Designing a minibinder for an HK97 gp10 family phage protein

The surface covered by this binder is a largely hydrophobic patch on an HK97 gp10 family phage protein from Hyphomicrobiales, formed mainly by helices from the two ends of the chain. The binder, 70 residues long, lays its fourth helix along the patch and touches one side with its second. Every structure and every effect on binding described here is computed, not measured.

Target sequence: MATLSFSAAVAQWADKVEGAVEAIFKEATHEVVEEMQKPIGQGGRMRVDTGFLRASLLASSTSMPAINASVNPVAGGSYAADFGQIEAVIAGADIGDTLYFGYTASYAGHREYGANGQPADGFVRLAAQNWPLIVERKASDLKARLGL

Starting binder: GKVKKYAKELIELVKKDRKSATKLMKRIKKELSDEQKKEFKKEIKKYMKKGGLSALDLTLIIVLIVFPLN

Co-folded model of the target and the binder:
């Protein structure tokens, strides 16, 4: 029965960890973003009326998306989130990249942190707090699938 | 002690040199007793709760704990 050399065994283990970190980071990022976007009626914390806030989410590998105060929702309007841009940024990321996610709706901060007597919704902060639990679950699942 | 030293070392290496962090975990798996491994995980959780670690750092730490020690 052939046994891998010490150098080859170390290289294989290190390569598996690096690949796993990248995959888990991307999958965990996707799950956190989904949690951020989840409406209150579906177990989340985002208030959804026209969908303008939800639709204003952008991802970037270079900088935090800027607030766009020149665009506002129209009363009675309907806006759909384009998750495709977000997915492409996540999929295209390399390990070590910083990914930025930002809502460009001017009132996003007031919804997140609270304002004018309204309580904080915390749809970003509370989703992000789940990061260690999400990663641990995904790492355990991947370890089991790999037979480790 | 040895466990606390290794925990501090891992936290610093995760920020700077992932290959060295990975090699340290292989050494920890080989050298530490099961009881020492439990103490090591407890020490690492203290560092993760303090903050100052990026999402990528946390992900690497968790993978490095789960894969060889769990």
């Amino acid at each position: 029965m052939a046994t891998l050399s010490f150098s080859a065994a170390v290289a294989q283990w290190a390569d598996k960890v690096e690949g796993a970190v990248e995959a888990i980071f991307k999958e965990a990022t996707h799950e956190v973003v989904e949690e951020m976007q989840k409406p209150i009626g579906q177990g989340g914390r985002m208030r959804v009326d026209t969908g303008f806030l939800r639709a204003s989410l952008l991802a970037s590998s270079t900088s935090m998306p800027a607030i766009n105060a020149s665009v506002n929702p129209v009363a009675g309007g309907s806006y759909a989130a384009d998750f495709g841009q977000i997915e492409a940024v996540i999929a295209g990321a390399d390990i070590g990249d910083t990914l930025y996610f930002g809502y460009t709706a001017s009132y996003a901060g007031h919804r997140e942190y609270g304002a004018n007597g309204q309580p904080a919704d915390g749809f970003v902060r509370l989703a992000a707090q789940n990061w260690p639990l999400i990663v641990e679950r995904k790492a355990s699942d991947l370890k089991a699938r790999l037979g480790l | 002690g040895k466990v606390k030293k290794y925990a501090k070392e891992l936290i610093e290496l995760v920020k700077k040199d992932r290959k060295s962090a990975t090699k340290l975990m292989k050494r920890i798996k080989k050298e530490l007793s099961d009881e020492q491994k439990k103490e090591f995980k407890k020490e690492i959780k203290k560092y993760m709760k303090k903050g100052g670690l990026s999402a990528l750092d946390l992900t690497l730490i968790i993978v490095l704990i789960v894969f060889p020690l769990n």

Each step alters the best design so far, and substitutions always refer to the binder.

Step 1 is I62K/N70D. Binder Ile62 rests on target Pro132, Val135 and Glu136, and the terminal Asn70 makes a backbone hydrogen bond to target Lys143. Predicted binding is far weaker than for the start, and the variant cannot be placed reliably. A charge in the mostly nonpolar site of Ile62 is a plausible cause, though neither substitution is tested alone.

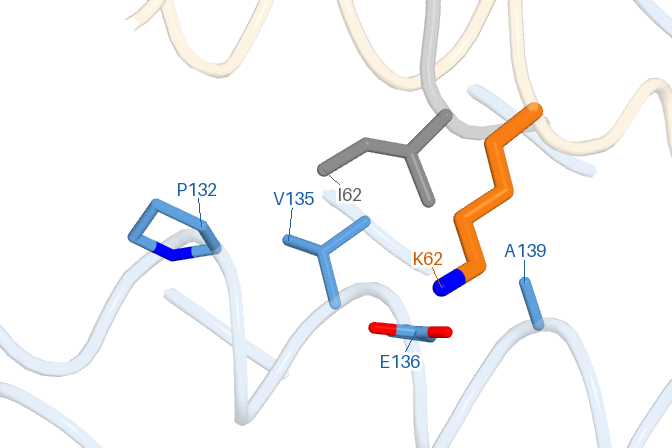
I62K is laid onto the earlier pose, with the old side chain gray, the new one orange, and target Pro132, Val135 and Glu136 blue. Dashes in these pictures mark polar contacts in a single prediction; the text counts only contacts that most of the models share.

Step 2 is A55Q/L64V. Binder Ala55 touches target Trp131 and makes a backbone hydrogen bond to it, while Leu64 grazes target Trp13 and Val17. With this pair, the modelled complex is much weaker. No dependable pose emerges; perhaps polar glutamine suits the spot beside the tryptophan poorly.

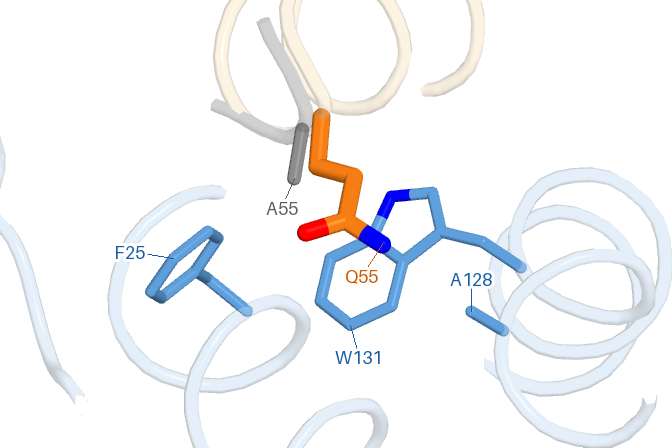
A55Q is shown with target Phe25, Ala128 and Trp131.

Step 3 is T22L/T59M. Binder Thr22 meets target Trp13 and Ala14; Thr59 sits among target Ile24, Phe25 and Val135 and hydrogen bonds to Trp131. The binder is predicted to hold on far more loosely. Its placement is uncertain, but both substitutions replace a small hydroxyl-bearing residue with one that may not fit.

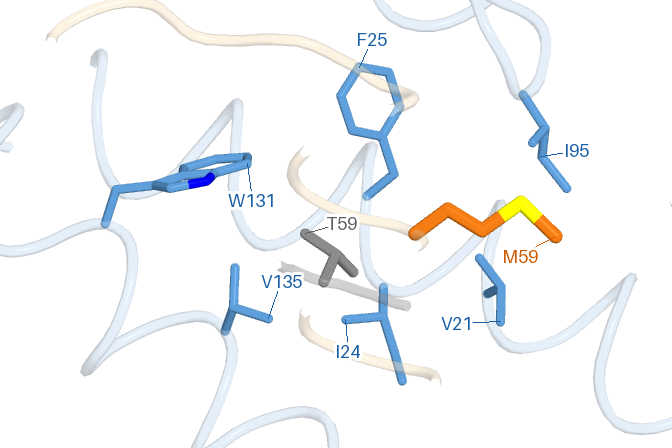
T59M is shown with target Ile24, Phe25, Trp131 and Val135.

Step 4, T59D/L60F, changes the same Thr59 and its neighbour Leu60, which touches target Val21. Computed binding strength falls far below that of the start, again without a trustworthy pose. Burying a carboxylate among hydrophobic side chains is costly, which makes aspartate the likelier cause.

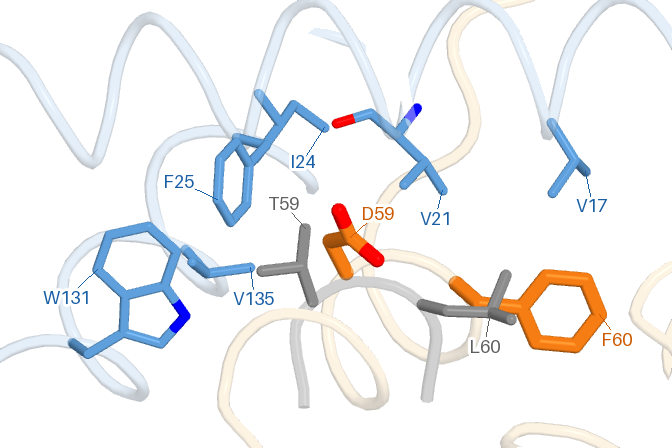
T59D/L60F is laid onto the earlier pose near target Val17, Val21, Ile24 and Trp131.

Step 5, A55L/L58Q, replaces two residues that lie against target Trp131. The predicted complex is tighter, and this becomes the best design so far. Both new residues still touch Trp131, the backbone hydrogen bond survives, and binder Leu64 settles onto target Val17. Leucine may cover the ring better than alanine, but the gain belongs to the pair.

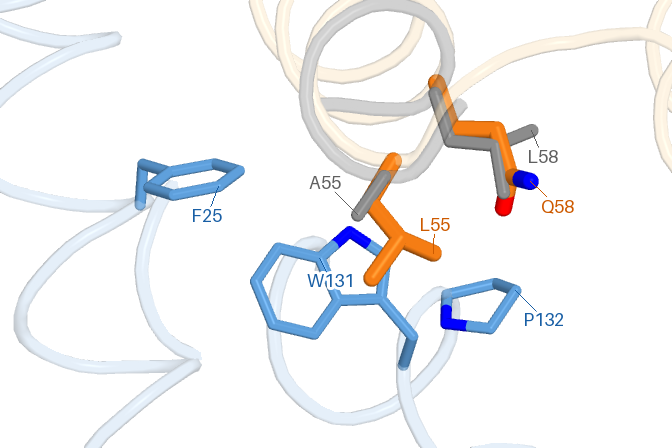
A55L/L58Q is shown with target Phe25, Trp131 and Pro132.

Step 6 is Q58L/P68V. Binder Gln58 touches target Trp131, and Pro68 touches target Trp13. The binder is expected to hold on about as tightly as before, so the pair is not kept. Both contacts persist, while binder Phe67 gains target Ala139 and loses its backbone hydrogen bond to Lys143. Position 58 seems to accept either side chain.

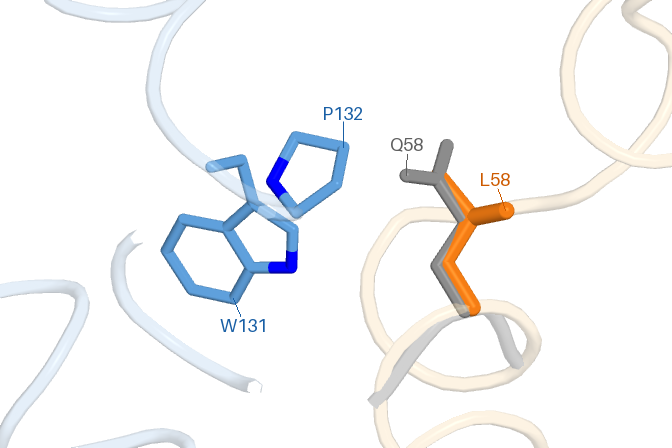
Q58L is shown with target Trp131 and Pro132.

Step 7 is V66Y. Binder Val66 lies on target Ala139, with a backbone hydrogen bond to Lys143. Predicted binding is far weaker than for the best design so far. There is no reliable pose to inspect, but a large, rigid ring probably cannot fit so near the target helix.

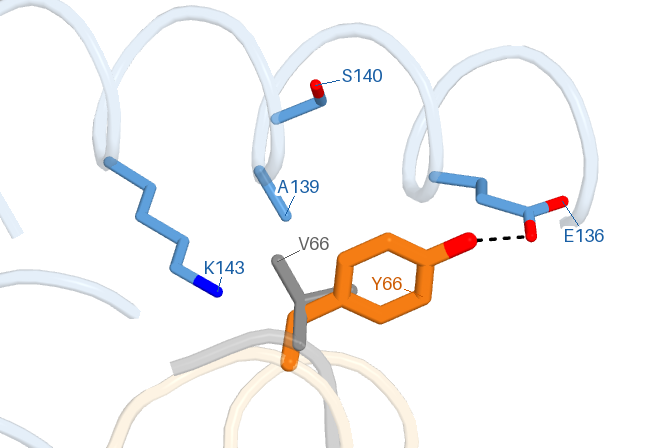
V66Y is shown with target Glu136, Ala139, Ser140 and Lys143.

Step 8 is L55W/F67Y. Binder Leu55 covers target Trp131, and Phe67 nestles among target Ala20, Leu142, Lys143 and Leu148. The modelled complex is weaker. Trp55 adds target Ala128, but Tyr67 trades Leu142 for Ala139 and loses the backbone hydrogen bond to Lys143, while binder Lys26 and Pro68 leave target Trp13. The added hydroxyl may suit the nonpolar pocket poorly, or tryptophan may shift the helix.

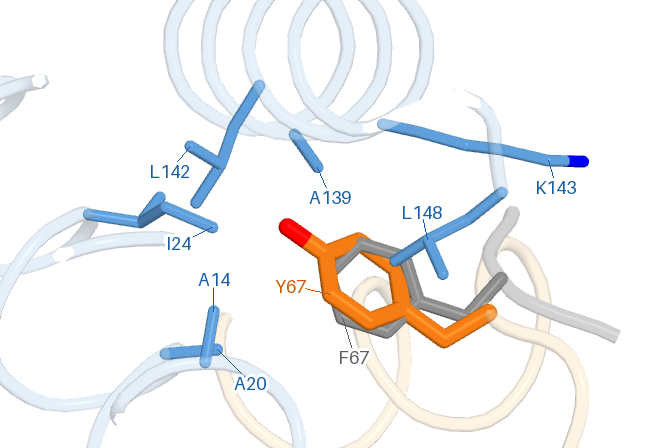
F67Y is shown with target Ala20, Leu142, Lys143 and Leu148.

Step 9 is R18H/N70Y. Binder Arg18 forms a salt bridge with target Glu18, and Asn70 bonds to target Lys143. The binder is predicted to hold on more loosely. Neither new residue keeps a stable contact, and packing around target Trp13 thins, so these peripheral polar links may help to seat the binder.

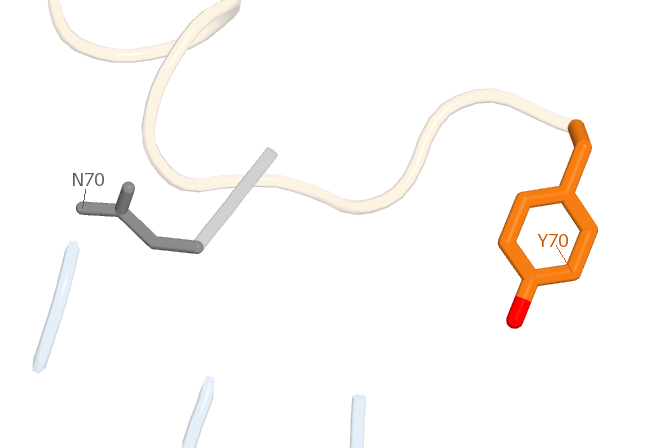
N70Y is shown with the old binder laid onto the new pose and no target residue near enough to draw.

Step 10 is T59M alone. Binder Thr59 here touches target Val21, Ile24 and Val135 and hydrogen bonds to Trp131. Computed binding strength is far lower. Methionine finds hydrophobic neighbours but loses the hydrogen bond, and binder Leu56 and Leu64 lift off target Phe25 and Val17, respectively. The site apparently needs a small, neutral hydrogen-bonding residue, which also fits steps 3 and 4.

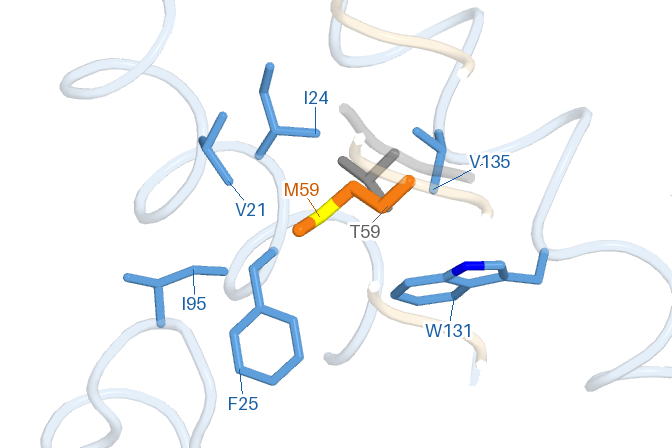
T59M is shown with target Val21, Ile24, Trp131 and Val135.

Step 11 is L55F/P68F, at residues that touch target Trp131 and Trp13, respectively. The predicted complex is tighter, and both substitutions carry forward. Phe55 spans target Ala128 and Trp131 and keeps the backbone hydrogen bond. Phe68 only brushes target Val17, and binder Thr22 and Lys26 lose Trp13. The contacts point toward Phe55, although its effect is not isolated.

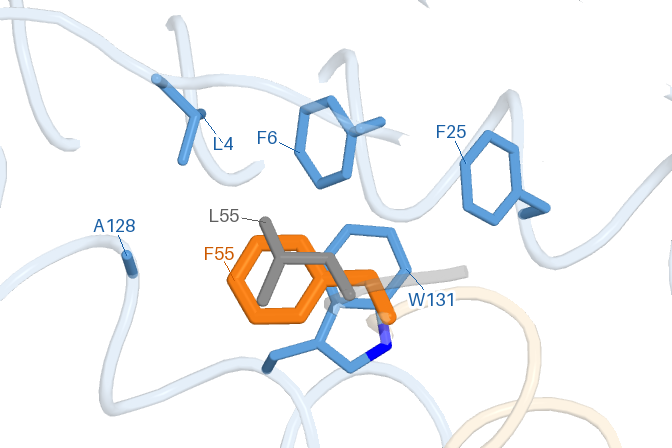
L55F is shown with target Phe25, Ala128 and Trp131.

Step 12 is K26L, at a second-helix lysine that now has no lasting target contact. The binder is predicted to hold on more tightly, giving a new best design so far. Leu26 lies against target Phe6, Val10 and Trp13, binder Thr22 regains Trp13 and Ala14, and binder Lys23 reaches Phe6. Leucine probably anchors this helix on a nonpolar patch that lysine suits poorly.

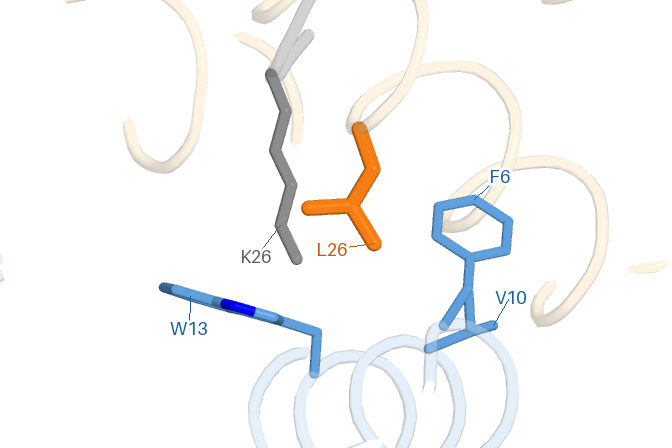
K26L is shown with target Phe6, Val10 and Trp13.

Step 13 is F67L/F68M. Binder Phe67 fills its pocket beside target Leu142, and Phe68 now rests on target Trp13 and Val17. Predicted binding is level with the best design so far, which stays. Leu67 retains only Lys143 and Met68 only Trp13, so the contacts do not explain the tie.

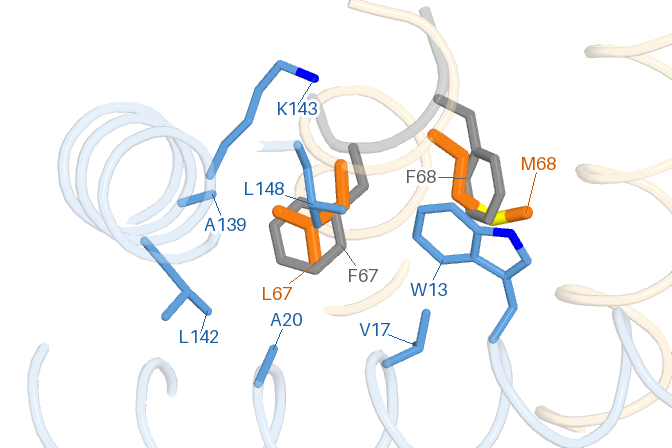
F67L/F68M is shown with target Trp13, Val17, Leu142 and Lys143.

Step 14 is T22N/L26K. Binder Thr22 touches target Trp13 and Ala14, and Leu26 covers Phe6, Val10 and Trp13. The modelled complex is weaker. Both new residues merely skim the target, and binder Lys23 loses Phe6. This agrees with step 12, though asparagine may share the blame.

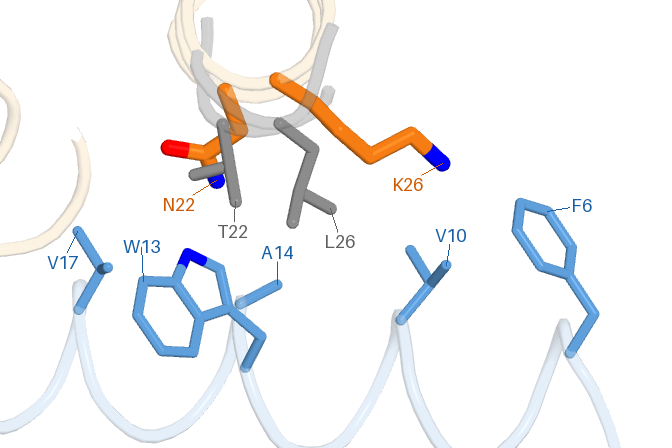
T22N/L26K is shown with target Phe6, Val10, Trp13 and Ala14.

Step 15 is K23V/V66K. Binder Lys23 lies along target Phe6 and Val10, and Val66 against target Ala139 and Lys143. The binder is expected to hold on about equally well, and the pair is not kept. Lys66 makes a salt bridge to target Glu136 and a hydrogen bond to Ser140, while Val23 loses Phe6. The effects may cancel, or exposed polar bonds may add little. Flexible lysine evidently finds room at position 66.

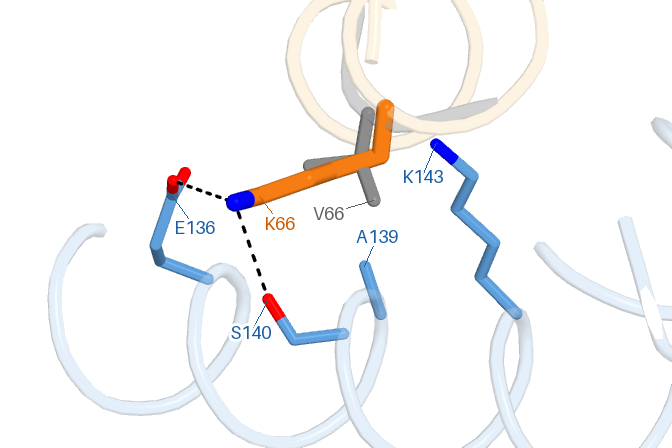
V66K is shown with target Glu136, Ala139, Ser140 and Lys143.

Step 16, K23E/L60F, changes the same Lys23 along with Leu60, which touches target Val21. Computed binding strength is about unchanged, so the best design so far stands. Glu23 keeps target Phe6 and Val10, suggesting that the sign of its charge matters little. Phe60 adds target Val17 and Ile95, and its acceptance here further implicates aspartate in step 4.

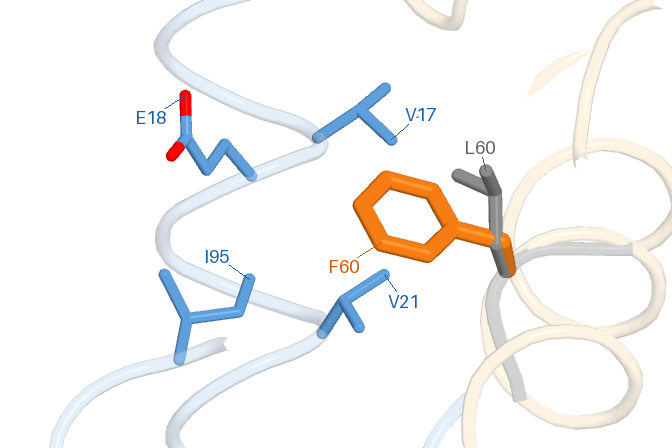
L60F is shown with target Val17, Val21 and Ile95.

The best design overall comes from step 12. It differs from the start by K26L/A55F/L58Q/P68F and is predicted to bind far more tightly, with a confidently modelled interface.

Final binder: GKVKKYAKELIELVKKDRKSATKLMLRIKKELSDEQKKEFKKEIKKYMKKGGLSFLDQTLIIVLIVFFLN

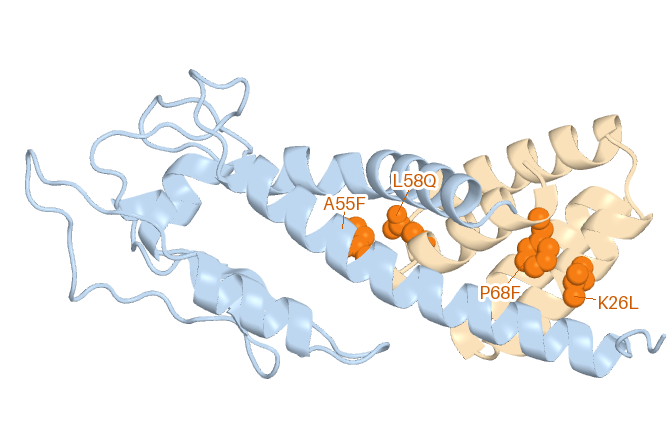
The final complex has the target in pale blue, the binder in pale orange, and side chains that differ from the start as orange spheres.

The predictions favor a hydrophobic face on the binder's fourth helix, with Leu56, Leu60, Ile62, Val63 and Leu64 surrounding Thr59, whose small side chain fits among nonpolar residues and hydrogen bonds to target Trp131. They favor a sizeable nonpolar residue such as phenylalanine at binder position 55, and nonpolar residues at 67 and 68, which need not be aromatic. On the second helix they favor leucine at 26, facing target Phe6, Val10 and Trp13, with Thr22 alongside. Binder positions 23, 58 and 60 allow some variety.

The clearest things to avoid in the binder are methionine at 59, tyrosine at 66 and lysine at 26. Paired substitutions also argue, less directly, against charge at 59 or 62, glutamine at 55, tyrosine at 67, and giving up the polar contacts of Arg18 and Asn70.